A binder at this site had to pair with exposed strand edges, whose backbone groups need hydrogen-bond partners, while also covering a helical surface of mixed greasy and polar side chains. The target was a thioredoxin family protein from Neolewinella, possibly a single domain of it, and the starting design was a 66-residue minibinder. All structures and binding effects described here were inferred by computation, and none was observed experimentally.

Target sequence: MSHLSEHKSLSDSSLNLWLNQSDQQLVLVVFKADWAGGVAILKGFIDKILIEMPGVQVYWVDVESNKDLSLSFGINQIPSIIMLRDHEVVDHINGILPRRKLSARMARHL

Starting sequence: RLRFIILKDDNYFYIKYRNPETGRPRISPFPNNDEGIEAAIEEAKEAGLIDDDEEEVEEFREILRQ

Predicted structure:
Amino acid sequence: MSHLSEHKSLSDSSLNLWLNQSDQQLVLVVFKADWAGGVAILKGFIDKILIEMPGVQVYWVDVESNKDLSLSFGINQIPSIIMLRDHEVVDHINGILPRRKLSARMARHL
Amino acid sequence: RLRFIILKDDNYFYIKYRNPETGRPRISPFPNNDEGIEAAIEEAKEAGLIDDDEEEVEEFREILRQ
């Protein structure tokens, strides 16, 4: 019984690294762009959260130089956060949550 | 509806699919070689993406080789 499949090529990818790290710790992949407001605010929130929550890896990805990867994760709003744990996408946040809500979302997947 | 999506970079291919146990997207990496293809076939059978049927397995193998 045949099913349709879809192939997508990644032009630059640390995806294998992120997936392997997600076996040991929560990985945040944060999608940003120079034209998108709020990135500095989000970075400030994440920096403060990481003081209290060590052992989270955070990667910043510019969508303009990583369009194929961004499309593969369904990124429609900048900034956005993808959380990876144990090879799964455990959360997808569009835009900027208040710091305490972001911290609570992260804590659920440690 | 697609059961899975294949992602590729220079060194790896990845199968993205809904994990039936968690309902979440799972992404599994495999080396871009014959050993990786056979491992992906085994995971696909375990996850219910394909049946353990010679014709279905060979079709899946050919998709991965594209």

Initially, the binder's first strand paired with the target backbone from Glu6 to Leu10, and its third strand with target His87 and Val89. Between them, the second strand faced the helices bearing target Leu15, Asn16, Leu19 and Ser72. Each variant was built on, and compared with, the working design, meaning the best one so far.

The variant p.Asp9Thr + p.Arg24Trp + p.Pro25Ile was predicted to be a much worse binder. Loop residue Asp9 had hydrogen-bonded to target Ser13, while third-strand Arg24 and Pro25 had rested on target Glu88 to Val90. No reliable binding arrangement emerged, so the loss could not be traced to one substitution.

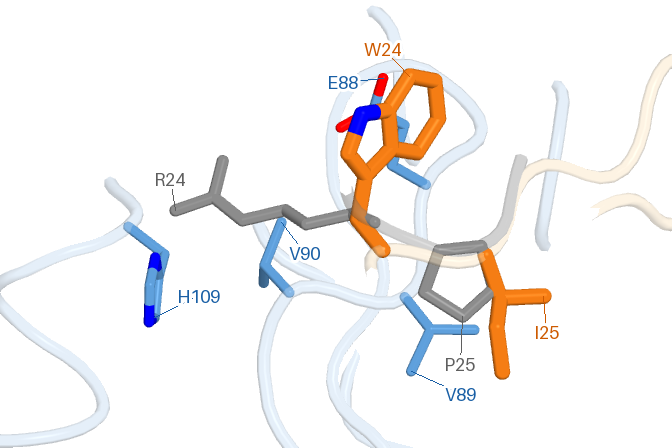
The p.Arg24Trp + p.Pro25Ile substitutions overlaid on the earlier pose near target Glu88, Val89 and Val90, with old side chains gray, new ones orange and target residues blue. Only one of the repeated predictions is pictured each time, with dashes for its possible hydrogen bonds; the text follows the consensus of the predictions, so the two can differ.

For p.Asp9Phe, computed binding fell far below that of the working design. The ring lay against target Asp12 but could not reproduce the hydrogen bond to Ser13. The binder shifted, and its Ile6 lost backbone pairing with target Glu6, suggesting that a bulky group in this polar loop disturbed the adjoining strand.

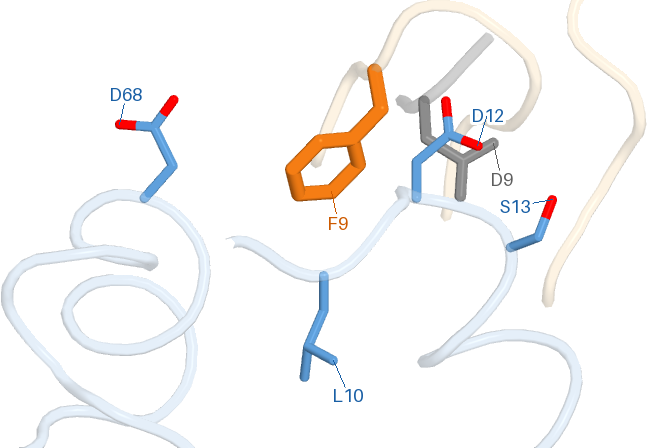
The p.Asp9Phe substitution beside target Leu10, Asp12 and Ser13.

With p.Asn32Phe, the binder appeared in the model to bind about as tightly. Neither side chain at this loop position made lasting contact with the target, so the added hydrophobic surface had no partner there.

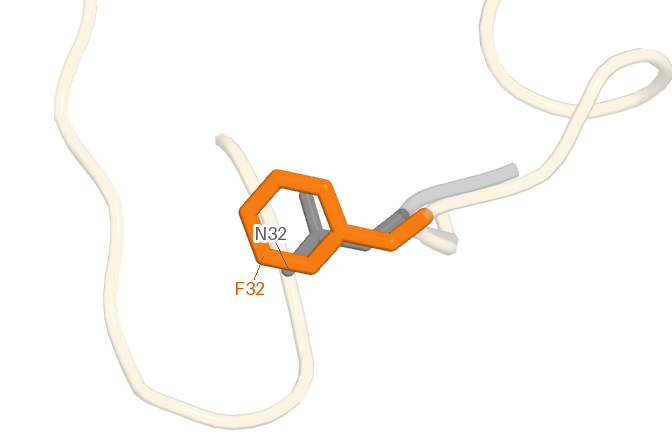
The p.Asn32Phe substitution, with no target residue near enough to draw.

With p.Lys16Met, predicted binding improved. On the second strand, lysine had hydrogen-bonded to the backbone of target Ser72, whereas methionine lay against both Ser72 and Phe73. Binder Asp9 also gained contact with target Leu10. A flexible, uncharged side chain probably suited the aromatic neighbor better than a charge that is costly to bury. This variant became the working design.

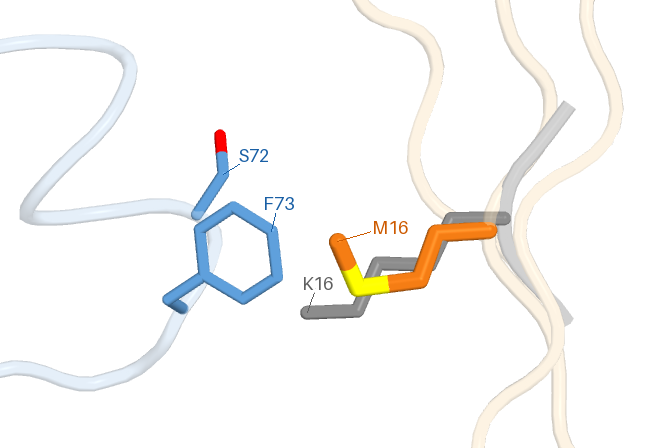
The p.Lys16Met substitution beside target Ser72 and Phe73.

The variant p.Arg1Glu + p.Ile6Phe + p.Ser28Gly was expected to bind far less well. Arg1 and Ser28 had only grazed the target, but Ile6 had paired with the backbone of target Lys8 and leaned on His7. A bulkier ring there, or a flexible glycine in the third strand, may have disrupted pairing, but no dependable complex was obtained to show which.

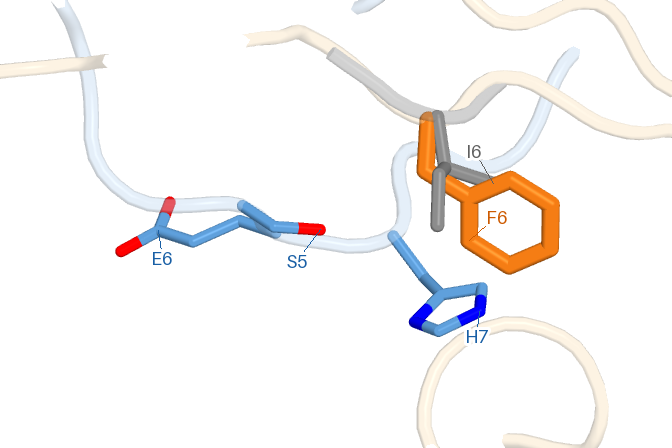
The p.Ile6Phe substitution overlaid on the earlier pose near target Ser5, Glu6 and His7.

For p.Arg3Pro, the prediction was essentially unchanged. Arginine in this terminal loop had merely brushed target Ser2 and His3, and proline made no persistent contact, so little was at stake.

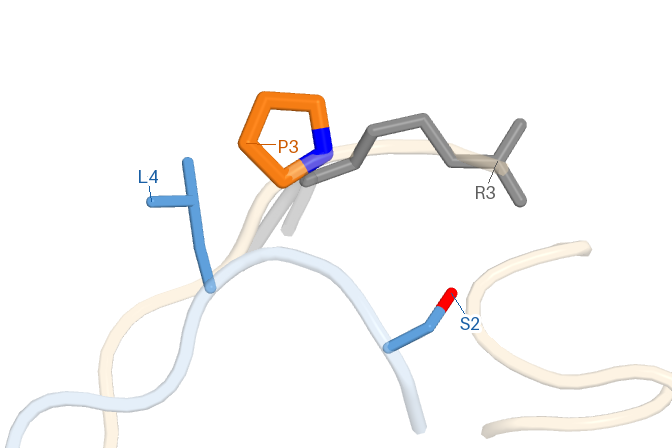
The p.Arg3Pro substitution near target Ser2 and Leu4.

With p.Ile63Leu, modelled binding was about as tight as before. In the binder's second helix, leucine kept the backbone hydrogen bond to target His7 and added side-chain contact with it. The first strand also gained contacts with target Leu4 and Glu6, without a clear overall benefit.

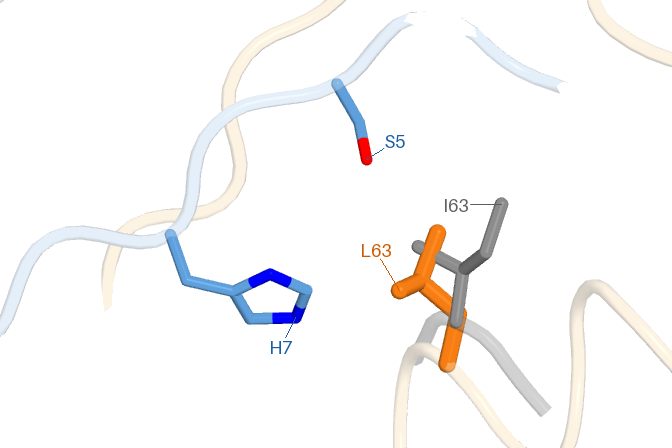
The p.Ile63Leu substitution near target Ser5 and His7.

With p.Ile27Gln, predicted binding weakened sharply. Third-strand Ile27 had covered target Leu19 and Phe73 while its backbone paired with His87. The variant could not be placed on the target with confidence, probably because a polar amide was a poor substitute on this hydrophobic patch.

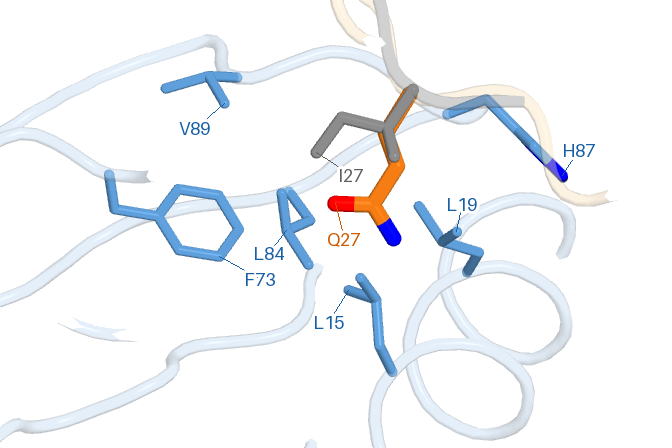
The p.Ile27Gln substitution overlaid on the earlier pose among target Leu19, Phe73, His87 and Val89.

The p.Phe4Leu substitution was predicted to be roughly neutral. Phenylalanine on the first strand had rested on target Ser5, while the smaller leucine only skimmed target His3 to Glu6. The ring therefore seemed dispensable.

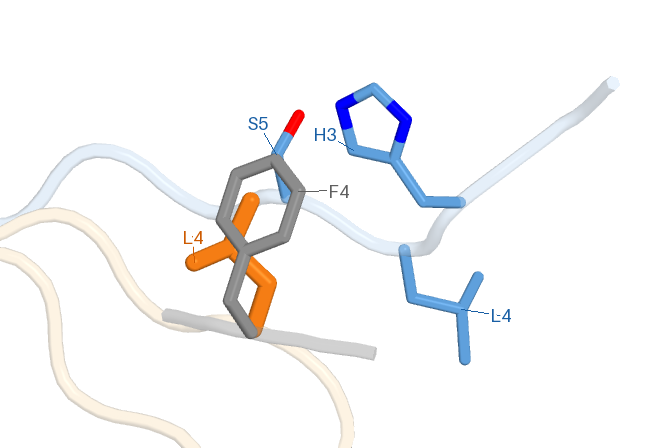
The p.Phe4Leu substitution near target His3, Leu4 and Ser5.

For p.Arg26Tyr + p.Ile27Leu + p.Leu64His, computed binding was weaker than in the working design. Leu27 kept the hydrophobic contacts and reached target Leu15 too, and position 64 stayed clear of the target. Tyr26 lay against target His87 and Glu88 but lacked arginine's hydrogen bond to the Asp86 backbone. Binder Asp9 also lost its bond to target Ser13. Either loss could have contributed.

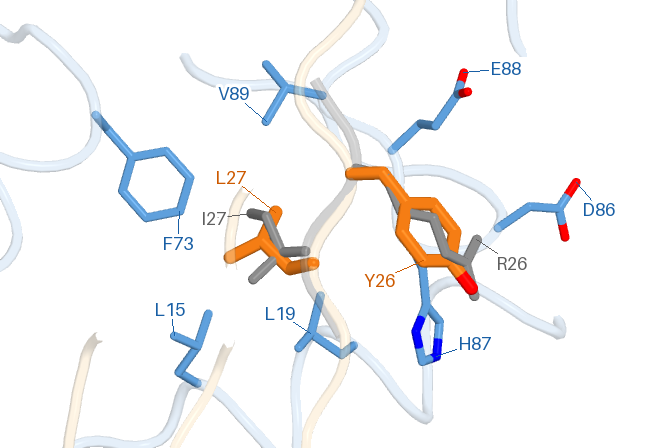
The p.Arg26Tyr + p.Ile27Leu substitutions near target Leu19, Phe73, Asp86, His87 and Glu88.

With p.Leu7Glu + p.Lys8Gln + p.Pro29Leu, the binder was modelled as binding far less tightly. First-strand Leu7 had touched target Leu10 and Ser72. Glutamate hydrogen-bonded to Ser72 but brought a negative charge near target Asp68, a likely repulsion. The binder moved, positions 6 and 8 lost their backbone pairing, and Leu29 exchanged target His87 for Leu15 and Asn16 while staying on Leu19. The individual effects could not be separated.

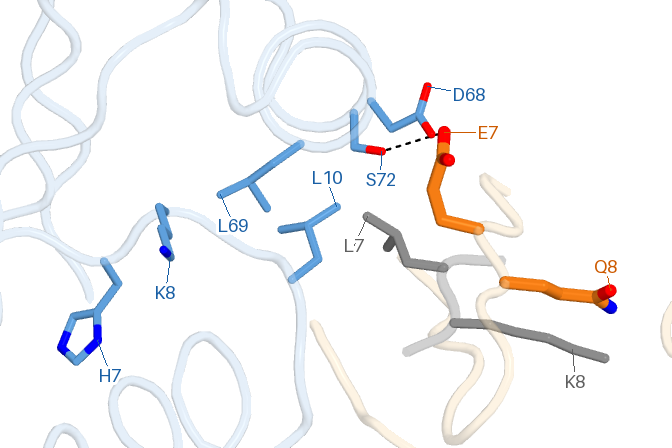
The p.Leu7Glu + p.Lys8Gln substitutions near target Lys8, Leu10, Asp68 and Ser72.

With p.Leu7Ile + p.Asp9Tyr + p.Thr22His, predicted binding dropped steeply. His22 preserved threonine's hydrogen bond to target Glu88, but Ile7 no longer reached target Leu10, and Tyr9 left Ser13 for Leu15, Asn66 and Leu69. The binder was displaced and Ile6 lost its backbone pairing. This resembled the earlier result with an aromatic at position 9, although the other substitutions may have contributed.

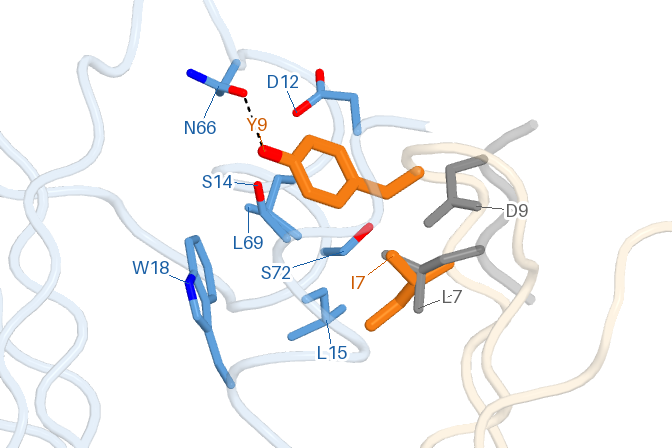
The p.Leu7Ile + p.Asp9Tyr substitutions near target Leu15, Asn66, Leu69 and Ser72.

On its own, p.Arg26Tyr was predicted to make a worse binder. Tyrosine again lay on target His87 and Glu88 without bonding to the Asp86 backbone, and the binder's loop around Asp9 lost contacts. Arginine's reach and positive charge probably suited this acidic stretch better. This substitution could thus have accounted for the decline in the earlier variant containing it.

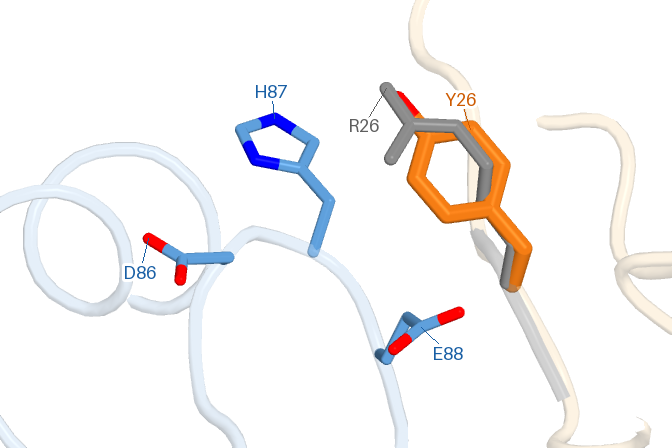
The p.Arg26Tyr substitution beside target Asp86, His87 and Glu88.

For p.Ile6Asn + p.Tyr14Trp + p.Met16Phe, computed binding stayed near that of the working design. Phe16 retained methionine's contacts with target Ser72 and Phe73. Second-strand Trp14 kept target Leu15 and Asn16 and reached Ser11, but lost Leu10 and Leu19. Asn6 disengaged as the binder shifted and first-strand pairing loosened. The contacts did not make clear why these losses were tolerated.

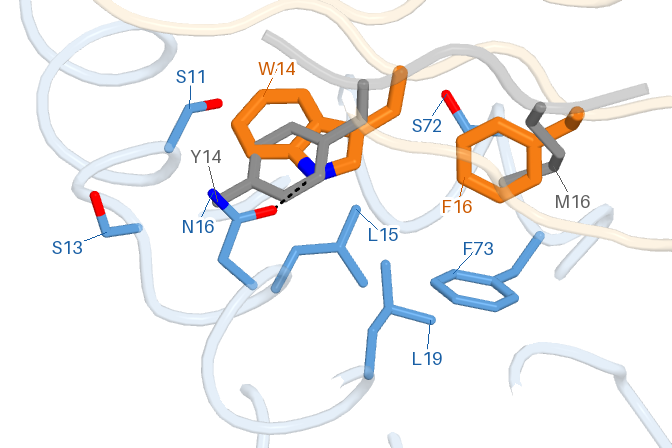
The p.Tyr14Trp + p.Met16Phe substitutions near target Leu15, Asn16, Ser72 and Phe73.

With p.Pro29Gly, the binder was expected to hold about as tightly. Third-strand proline had touched target Leu19 and His87, whereas glycine scarcely reached Leu19. Those contacts apparently mattered less than the ones made by nearby Ile27.

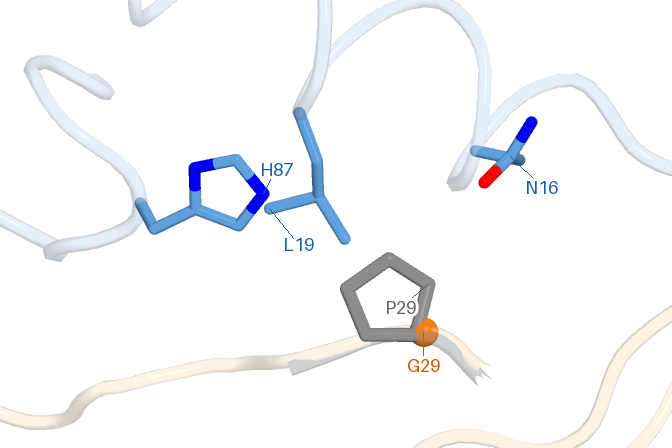
The p.Pro29Gly substitution near target Asn16, Leu19 and His87.

With p.Ile6Gln + p.Asn11Val + p.Gln66Val, modelled binding weakened greatly. Positions 6 and 66 both lost target His7, and Val11 traded a hydrogen bond to target Ser13 for contact with Leu10. The binder shifted and first-strand backbone pairing was disrupted. Since a variant with asparagine at position 6 had been tolerated, polarity there was not a sufficient explanation.

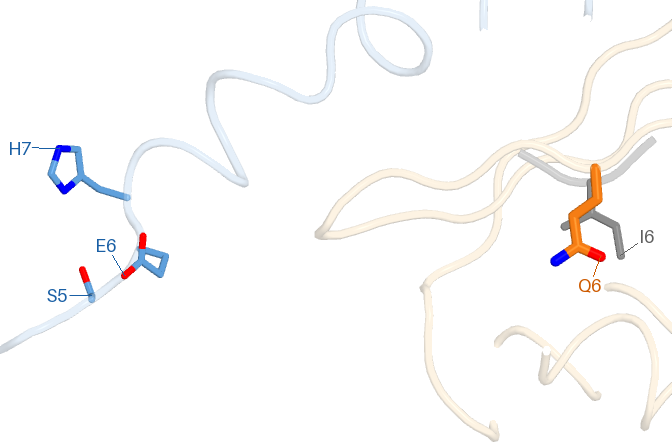
The p.Ile6Gln substitution near target Ser5, Glu6 and His7.

The variant p.Phe4Leu + p.Lys8Thr + p.Pro25Thr was predicted to be a better binder. Leu4 now paired with the backbone of target Leu4 and Glu6. Thr8 kept its backbone bonds to target Lys8 and Leu10 but no longer touched His7, and Thr25 maintained the pairing with target Val89. Binder Gln66 gained a hydrogen bond to target His7. Threonine's preference for strands may have steadied both edges. Because p.Phe4Leu alone had been about neutral, the gain probably involved one or both threonines, though neither was tested separately. All three substitutions were kept.

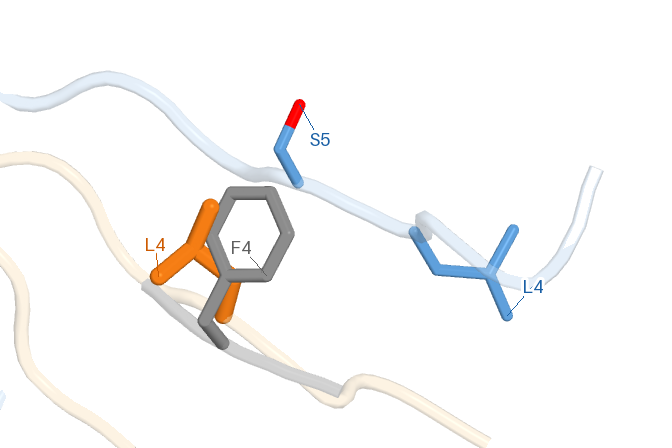
The p.Phe4Leu substitution beside target Leu4 and Ser5.

This variant was the best overall, carrying p.Phe4Leu + p.Lys8Thr + p.Lys16Met + p.Pro25Thr. It was predicted to bind far better than the starting design, with a confidently modelled interface.

Final sequence: RLRLIILTDDNYFYIMYRNPETGRTRISPFPNNDEGIEAAIEEAKEAGLIDDDEEEVEEFREILRQ

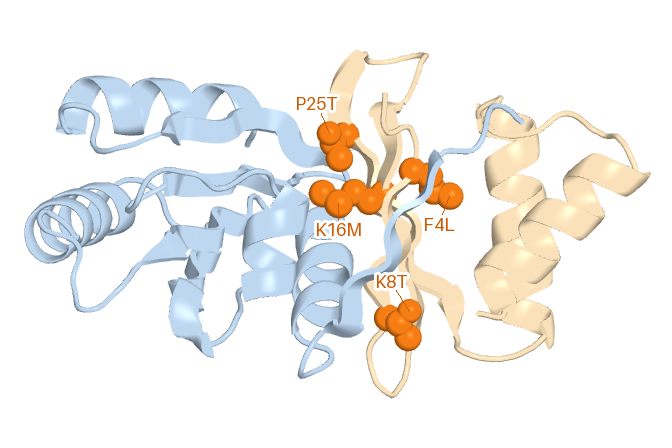
The final complex, with the target pale blue, the binder pale orange and side chains differing from the start shown as orange spheres.

The predictions favored a binder that paired with both target strand edges, through binder positions 4, 6 and 8 on one side and 25 and 27 on the other, with threonine acceptable at 8 and 25. Between the edges, they favored hydrophobic cover: Leu7 on target Leu10, an aromatic at 14 on target Leu15, methionine over lysine at 16 against target Phe73, and an aliphatic residue at 27 on target Leu19 and Phe73. At the rim, they favored polar partners, notably Asp9 for target Ser13 and Arg26 for the target Asp86 backbone.

The clearest things to avoid were phenylalanine at 9, tyrosine at 26 and glutamine at 27, each of which lowered predicted binding on its own. An acid at 7, near target Asp68, was also suspect, although it was only tried in combination. The single substitutions tried at binder positions 3, 29, 32 and 63 made little predicted difference.